# Side-chain swaps in a minibinder against thioredoxin

The target, thioredoxin: MSDHIKTVTDASFEQDVINSSKPVLVDFWAEWCGPCRALTPILEEVAATHSKDMTFAKINIDENPQAPAKFGVMSIPTLILFKNGQVEAVKMGLLSKSQLSAFVESNL

The starting minibinder, 93 residues long: ESAREVFYRLLRRFVEAARESPELKEFLEKIERGELSDDEAAEELLRLMRKYGGASDRDIEAIRRFIRENGTFAEFLGYLIRTQIEEVERERQ

Backbone model:
Amino acid sequence: MSDHIKTVTDASFEQDVINSSKPVLVDFWAEWCGPCRALTPILEEVAATHSKDMTFAKINIDENPQAPAKFGVMSIPTLILFKNGQVEAVKMGLLSKSQLSAFVESNL
Amino acid sequence: ESAREVFYRLLRRFVEAARESPELKEFLEKIERGELSDDEAAEELLRLMRKYGGASDRDIEAIRRFIRENGTFAEFLGYLIRTQIEEVERERQ
């Protein structure tokens, strides 16, 4: 359980991600995805450092198939950064903490 | 048209043609049982897309490269097919 990562659904995506006043980094994941589970503690660490400048979110693609289809997700984990409702950057695959930190920091 | 858009278009066409076929059902079951490597699942999907969806050799090669570059794995391919089957079924009702 993380105080720094918001759970997003297909129903909440417009409000939580598109209409957000801060950049939103969305982690597309599924329970059956081992690398997705390995990314979670890394995401929690980086979110703890950057939560005032960026919203960190996760969306379960099994429960929420509309968002991954809309944004053309082809593998998981996939991180999509949204700014002002627009896709600004995409990163696919498991990242180390330093890789994730660099990705976040280059997009602030 | 991006490679991602080509893939989804051809996936939909394939599913529309093959959703009731024994071959697709068997493919999905093999994925669920963990019987296919990621490469085996990718190649089988491409074979089925050619057989049932009429995808050209050029499209198949482009999709093969795209799947390998993105590291798309067997369980995710199964997920994509299942969600397309559900979408097709919903639209027919």
């Amino acid at each position: 359980m993380s105080d720094h990562i918001k759970t997003v659904t297909d129903a909440s995506f417009e409000q939580d991600v598109i209409n957000s006043s801060k950049p939103v980094l969305v982690d597309f994941w599924a329970e059956w995805c081992g690398p997705c589970r390995a990314l979670t503690p890394i995401l929690e660490e980086v979110a703890a450092t950057h939560s005032k400048d960026m919203t960190f979110a996760k969306i379960n693609i099994d429960e929420n198939p509309q968002a991954p289809a809309k944004f053309g997700v082809m593998s998981i984990p996939t991180l999509i950064l949204f700014k002002n409702g627009q896709v600004e950057a995409v990163k696919m695959g498991l990242l180390s903490k330093s890789q994730l930190s660099a990705f976040v920091e280059s997009n602030l | 048209e991006s490679a991602r858009e080509v893939f989804y278009r051809l996936l939909r066409r394939f599913v529309e043609a093959a959703r009731e076929s024994p071959e697709l059902k068997e493919f999905l079951e093999k994925i669920e049982r963990g019987e296919l490597s990621d490469d085996e699942a990718a190649e089988e999907l491409l074979r089925l897309m050619r057989k049932y969806g009429g995808a050209s050799d050029r499209d198949i090669e482009a999709i093969r490269r795209f799947i390998r570059e993105n590291g798309t794995f067997a369980e995710f391919l199964g997920y994509l097919i299942r969600t397309q089957i559900e979408e097709v079924e919903r639209e027919r009702q």

The site was built mostly from thioredoxin's loops, taking in Trp32 and Cys33, Ile61, and the stretch from Gly72 to Ile76, along with Met92 on a strand. Everything said here about structures and binding comes from computed predictions, and none of it was measured.

In the starting model, the binder's helix 1 brought Arg4, Phe7 and Tyr8 up to the target's Gly72–Met74 segment, while helix 4 contributed Phe66 and Asn70. A loop carrying Thr72 and Phe73 led into helix 5, where Glu75, Phe76 and Tyr79 all met the target's Trp32. Each variant was a single swap in the best design so far, called the parent, and was compared with it.

## Helix 5 and the approach to it

Binding-wise, the E75V variant was predicted to be impaired, and the starting design remained the parent. Glu75, on the binder's helix 5, had rested against the target's Trp32, and with valine there the complex could not be modelled reliably. A hydrophobic residue may look a natural partner for an indole, but valine is short, branched at the beta carbon and a poorer helix former than glutamate. Lost reach or a less stable helix could explain the result.

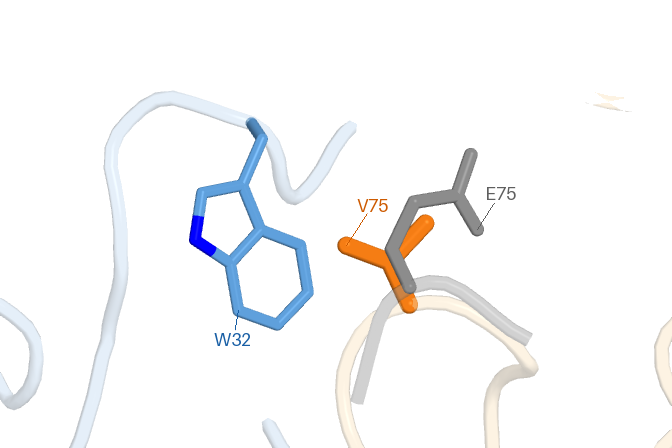
The E75V swap, with the old side chain in gray, the new one in orange and the target's Trp32 in blue. Dashes in these pictures mark polar contacts in a single prediction; the text goes by what most predictions agree on, which may be fewer bonds.

Predicted binding to the target under N70Q was impaired, so the swap was dropped. Asn70, on helix 4, had touched the target's Met92 and made a hydrogen bond through its own backbone to the target's Ser75. Glutamine keeps the amide and holds it one methylene farther out. The variant had no trustworthy placement on the target, leaving the cost of that extension unexplained.

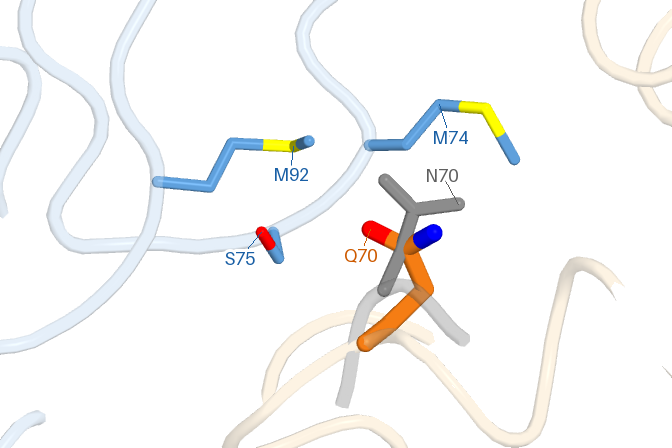
The N70Q swap beside the target's Met74, Ser75 and Met92.

Computationally, the binder carrying F73S bound far more favorably than the parent, and it became the new parent. Phe73, in the binder's loop, had lain against the target's Trp32, Cys33 and Ile76, whereas serine made no persistent contact. Elsewhere, the binder's Asn70 gained contact with the target's Met74, and its Tyr8 lost a hydrogen bond to the target's Val73 backbone. The ring may have been crowding the site, or a small polar residue may better suit the loop's shape. A side chain can touch the target without helping.

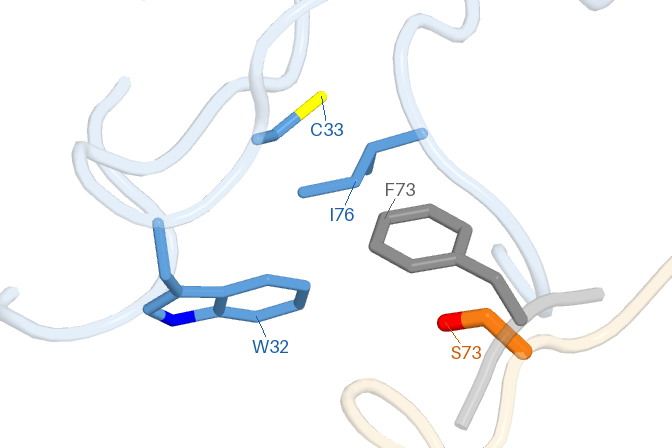
The F73S swap beside the target's Trp32, Cys33 and Ile76.

Adding F76S to this parent was expected to make binding much weaker, and it was not kept. From helix 5, Phe76 had reached among the target's Trp32, Ile61, Val73, Met74, Ser75 and Ile76, bridging the loops of the site. Serine gave no dependable model of the complex. Its small hydroxyl side chain would presumably leave that largely nonpolar surface uncovered.

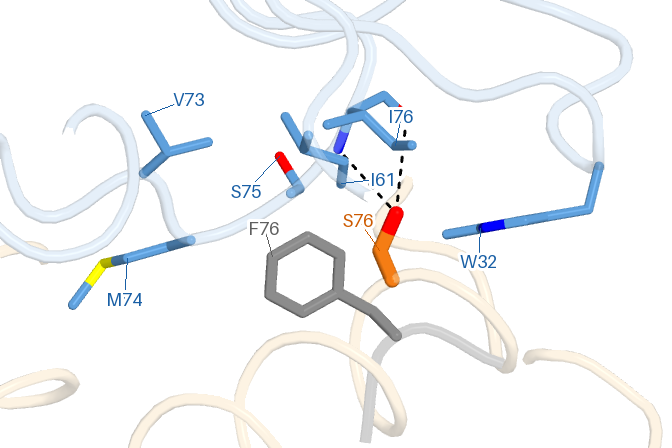
The F76S swap among the target's Trp32, Ile61 and Val73 through Ile76.

Modelled binding with Y79I worsened sharply, and tyrosine stayed. Tyr79, a turn farther along helix 5, had leaned on the target's Trp32 and Ile61 and hydrogen-bonded to the backbone of Ile61. The isoleucine variant could not be placed with any certainty. Isoleucine is hydrophobic but has neither a flat ring nor a hydroxyl, and either loss could have mattered.

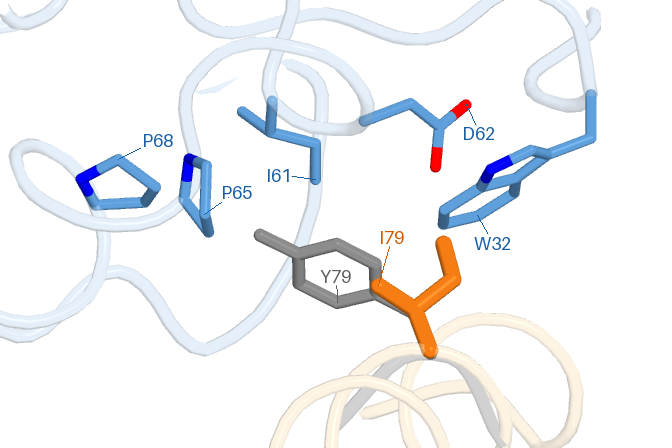
The Y79I variant laid onto the earlier design's pose, with the target's Trp32, Ile61, Asp62, Pro65 and Pro68.

For F76Q, the prediction amounted to a large setback, and the parent stood. Where the binder's Phe76 had spanned the target's Trp32, Ile61 and Val73–Ile76 stretch, glutamine left the binding geometry unresolved. It has more reach than serine, so restoring some length was not enough. A polar amide is probably costly to bury among these side chains.

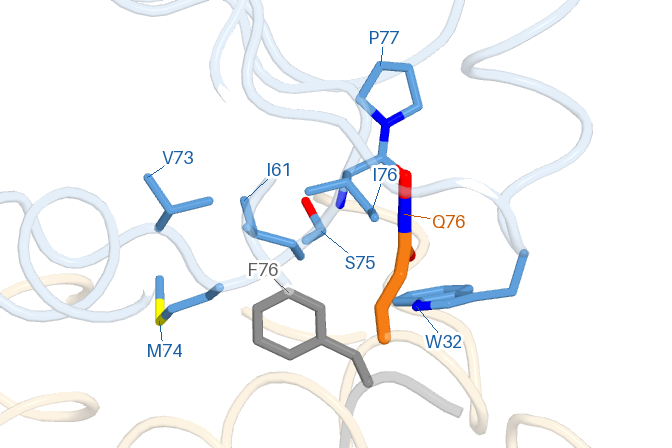
The F76Q swap among the target's Trp32, Ile61 and Val73 through Pro77.

## Helices 1 and 4 around the target's Met74

In predicted binding, the F66L variant was improved, and the swap joined F73S in the parent. Leucine on helix 4 touched the target's Met74, as phenylalanine had. The gains came at other binder residues: Arg4 and Tyr8 formed hydrogen bonds to the target's backbone at Gly72 and Val73, respectively, and Asn70 made contact with the target's Met92. A smaller hydrophobic residue may have let helices 1 and 4 settle more comfortably around the methionine.

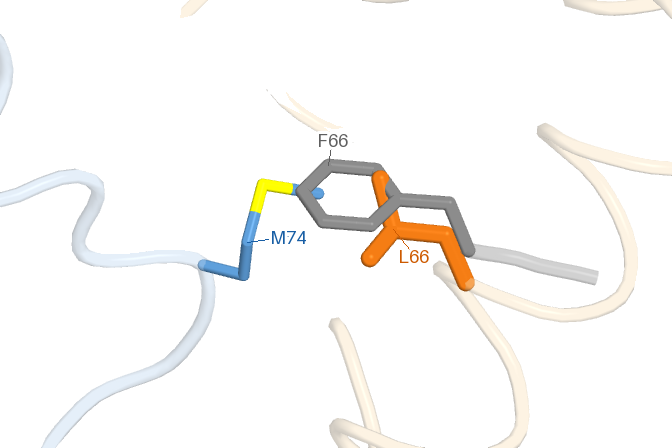
The F66L swap beside the target's Met74.

Under F7R, computed binding to the target was severely impaired, and the swap was discarded. Phe7, on helix 1, had sat against the target's Met74. Arginine only grazed that residue, and the binder adopted a different pose. A charged guanidinium group is a poor companion for a methionine side chain, which plausibly cost the original arrangement its advantage.

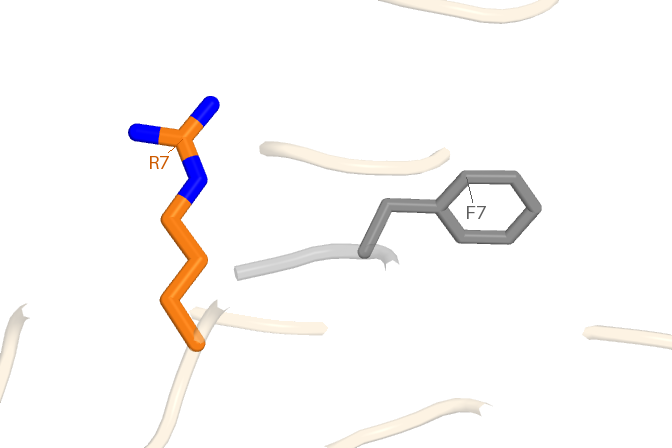
The F7R swap, with the old binder laid onto the new pose and no target residue near enough to be drawn.

The binder carrying N70H was computed to bind about as well as the parent, which kept its asparagine. Histidine reproduced the contacts with the target's Met74 and Met92 and the hydrogen bond to its Ser75. Because that bond came from the binder's main chain, it could survive a change of side chain, and the imidazole apparently added little of its own.

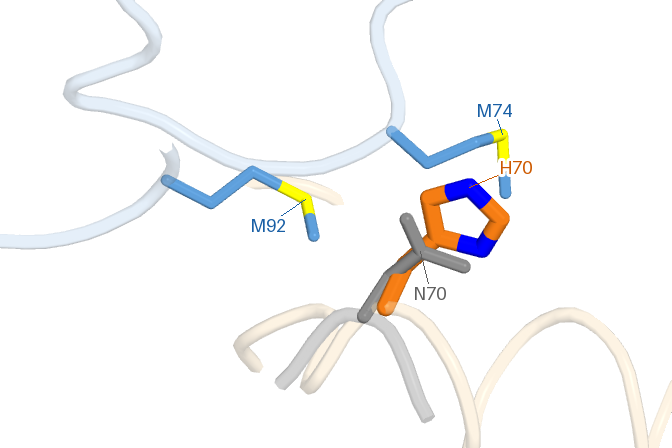
The N70H swap beside the target's Met74 and Met92.

Putting F7Y into the binder was predicted to make binding much weaker, so the parent was unchanged. Tyrosine still met the target's Met74, as phenylalanine had, and the contacts alone do not explain the drop. The only chemical difference is a hydroxyl, which may have been too bulky or too polar for this part of the interface.

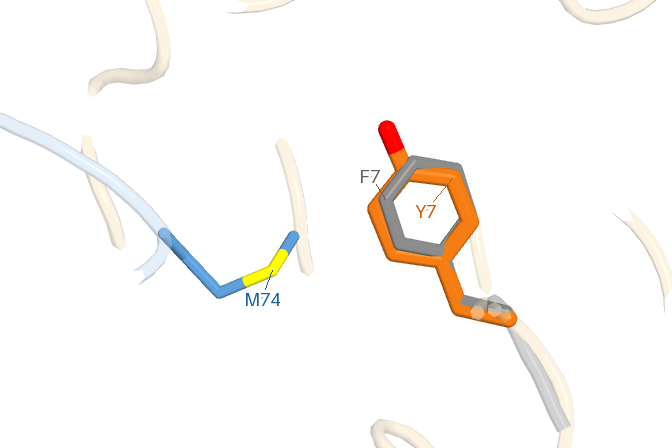
The F7Y swap beside the target's Met74.

## Helices 4 and 5, facing the target's Ile61 and Met74

Predicted binding with Y79I, now tried in the parent carrying F66L/F73S, again worsened greatly, and the swap was left out. The binder's Tyr79 had still held its contacts with the target's Trp32 and Ile61, including the backbone hydrogen bond, and isoleucine again yielded no credible complex. The leucine on helix 4 evidently did not relieve the need for this tyrosine.

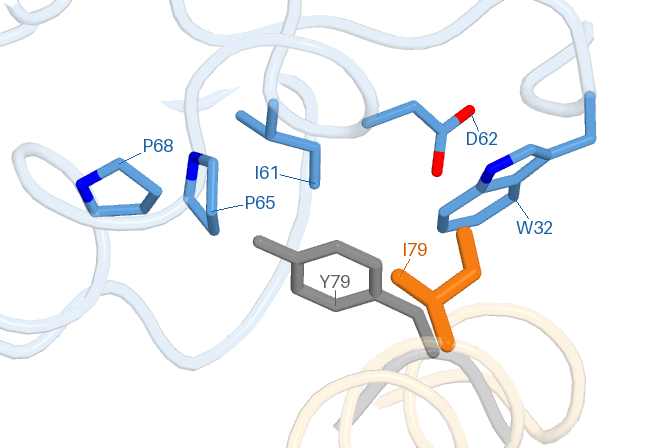
The Y79I variant overlaid on the earlier design's pose, near the target's Trp32, Ile61, Asp62, Pro65 and Pro68.

N70V came out of the prediction as a roughly neutral change and was not carried forward. Valine on helix 4 stayed against the target's Met74 but gave up both the Met92 contact and the hydrogen bond to Ser75. Those interactions may have been worth little, or better nonpolar contact with the methionine may have offset their loss. Why glutamine had fared worse remained unclear, though it was tried in a different parent.

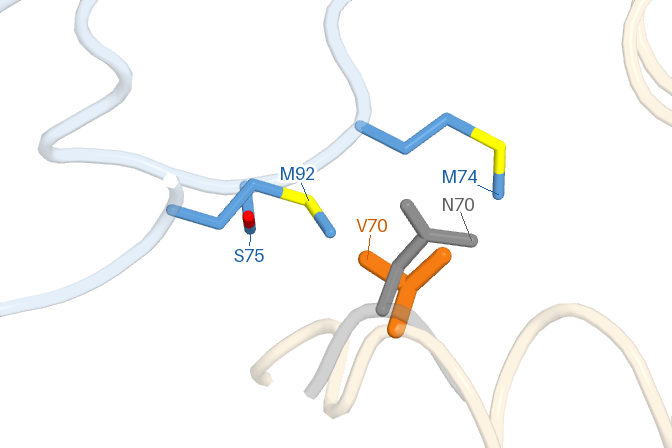
The N70V swap beside the target's Met74, Ser75 and Met92.

Binding-wise, the Y79K variant was modelled as badly impaired, and tyrosine was retained. No reliable arrangement emerged to replace the one in which Tyr79 met the target's Trp32 and Ile61. Lysine is long and can donate hydrogen bonds, but it is flexible and charged. Taken with isoleucine, it suggested that this position benefits from a rigid aromatic ring with a polar tip.

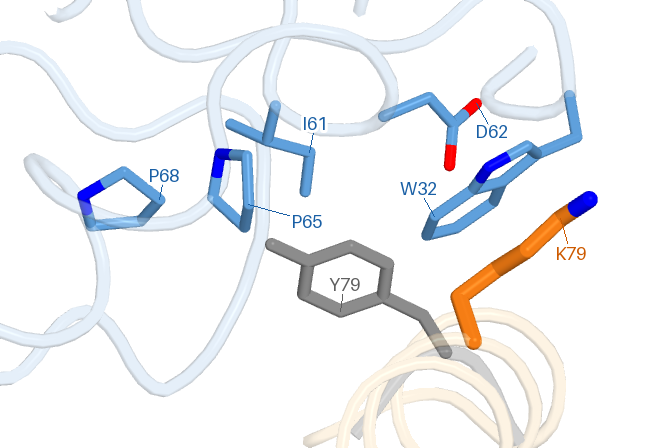
The Y79K variant laid onto the earlier design's pose, with the target's Trp32, Ile61, Asp62, Pro65 and Pro68.

Binding to the target under L66W was predicted to be impaired, so leucine stayed. Tryptophan still touched the target's Met74, and the binder's Leu80 now did too. However, the interactions that had arrived with leucine were undone: Arg4 moved its hydrogen bond from the target's Gly72 backbone to that of Lys70, Tyr8 lost its bond to the target's Val73, and Asn70 left the target's Met92. With leucine preferred over both aromatics, the space beside the methionine seemed to suit moderate bulk.

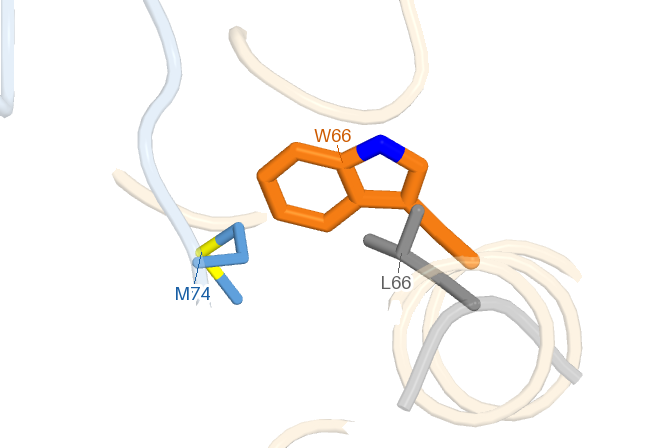
The L66W swap beside the target's Met74.

## Along the target's Val73–Ser75 stretch

Computationally, the binder carrying T72M bound less favorably than the parent and was set aside. Thr72, in the binder's loop, had hydrogen-bonded to the backbone of the target's Met74, and methionine replaced that bond with a packing contact. The binder's Tyr8 also gained contact with Met74 but lost its bond to the target's Val73, while Asn70 and Phe76 drew away from the target's Met92 and Val73, respectively. Extra nonpolar contact apparently did not repay the loss of a short, well-placed polar link.

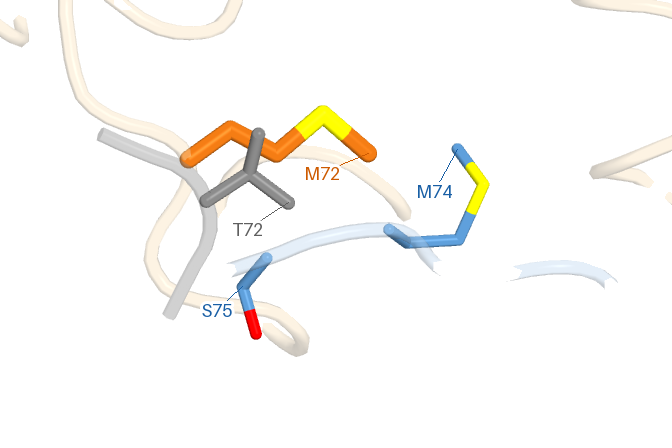
The T72M swap beside the target's Met74 and Ser75.

Adding F7K was expected to weaken binding greatly, and the parent stood. Unlike Phe7, which lay against the target's Met74, lysine found no lasting partner on the target. The binder shifted, and its Tyr8 lost the hydrogen bond to the target's Val73 backbone. As with arginine, a charged group seemed unable to stand in for a nonpolar surface on helix 1.

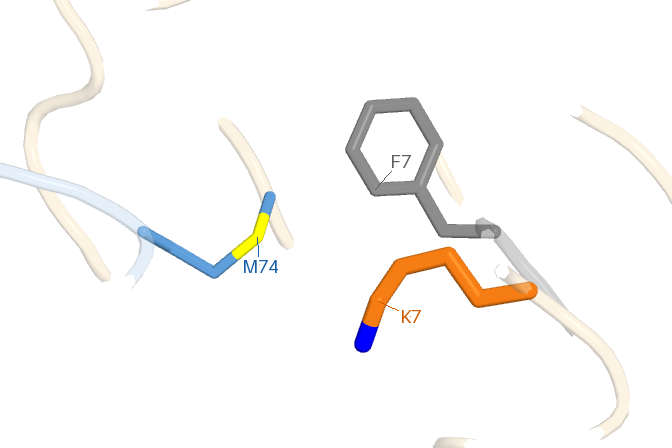
The F7K swap beside the target's Met74.

Computed binding with F76V worsened steeply, and phenylalanine was kept. Valine still reached the target's Trp32 and Met74 but no longer its Ile61, Val73, Ser75 or Ile76, and the binder's Tyr8 lost its bond to Val73. Hydrophobic character alone was therefore insufficient. Together with serine and glutamine, this pointed to a need for both size and a nonpolar surface.

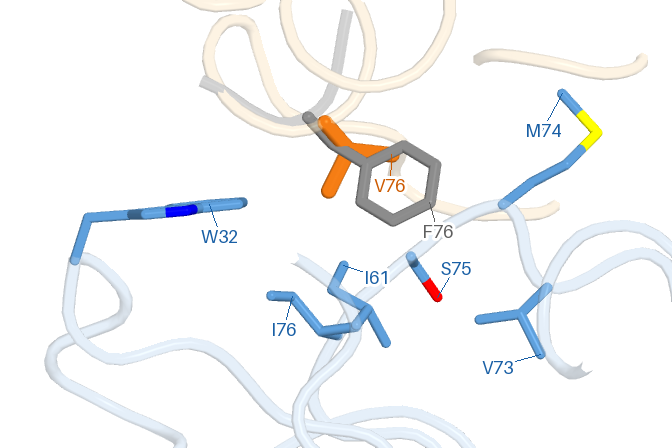
The F76V swap among the target's Trp32, Ile61 and Val73 through Ile76.

The prediction for T72K was a large setback, and threonine remained. In place of the parent's complex, with Thr72 bonded to the target's Met74 backbone, the modelling gave only an uncertain placement. Lysine, like methionine, is probably too long for such a close approach to the target's main chain, and its charge may have added a further penalty.

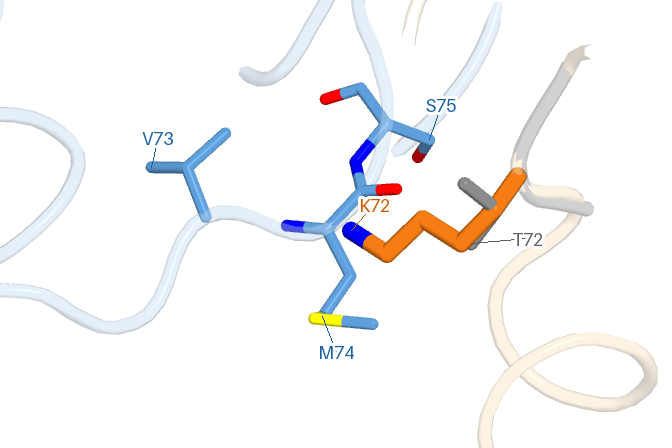
The T72K variant laid onto the earlier design's pose, with the target's Val73, Met74 and Ser75.

In modelled binding, the F7L variant was improved, and it became the parent. Leucine kept helix 1 in contact with the target's Met74, although the binder's Tyr8 lost its hydrogen bond to the target's Val73 backbone. No new contact accounts for the gain. A compact, wholly nonpolar side chain may simply fit the methionine better, which would agree with the poor showing of tyrosine, arginine and lysine.

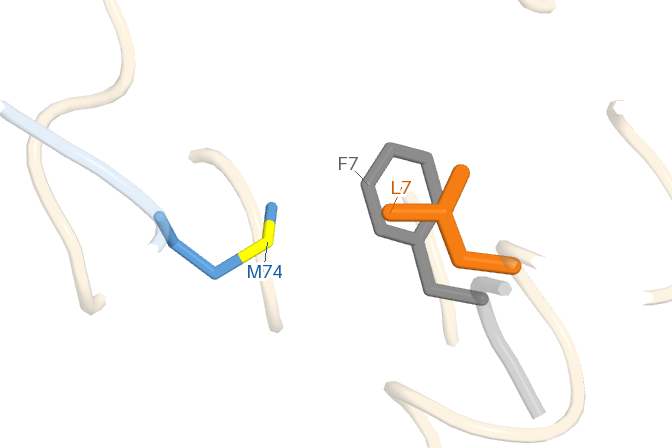
The F7L swap beside the target's Met74.

## The whole interface

The best design carried F7L/F66L/F73S: ESAREVLYRLLRRFVEAARESPELKEFLEKIERGELSDDEAAEELLRLMRKYGGASDRDIEAIRRLIRENGTSAEFLGYLIRTQIEEVERERQ

It was predicted to bind far better than the start, and its interface was modelled with confidence. The binder's Leu7, Leu66, Asn70, Thr72 and Phe76 surrounded the target's Met74, while Glu75, Phe76 and Tyr79 met the target's Trp32. Hydrogen bonds ran from Asn70, Thr72 and Tyr79 to the target's Ser75, Met74 and Ile61, respectively. The binder's Arg4 also touched the target's Gly72, and its Tyr8 and Thr83 reached the target's helical residues Ala69 and Pro65.

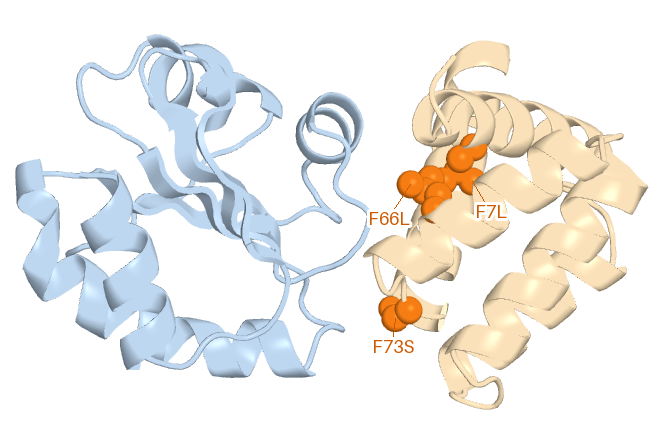
The whole final complex, with the target in pale blue, the binder in pale orange and the side chains of F7L/F66L/F73S as orange spheres.

Against this face of thioredoxin, the predictions favored a binder anchored by aromatic residues on helix 5: phenylalanine at 76 to fill the space between the target's loops, and tyrosine at 79 to meet the target's Trp32 and bond to its Ile61 backbone. Around the target's Met74 they preferred leucine at binder positions 7 and 66, with a short hydrogen-bonding threonine at 72. They also favored serine over phenylalanine at 73 and glutamate over valine at 75. Position 70 was more forgiving, accepting histidine or valine, though glutamine did worse in the starting design.

The predictions argued against smaller or polar residues at 76, nonaromatic ones at 79, charge or a hydroxyl-bearing ring at 7, aromatic bulk at 66 and long side chains at 72. They gave little reason to design around the hydrogen bond from the binder's Tyr8, which disappeared in better and worse variants alike. What they favored most consistently was keeping Phe76, Tyr79 and Thr72 in place, with modestly sized nonpolar side chains around the target's Met74.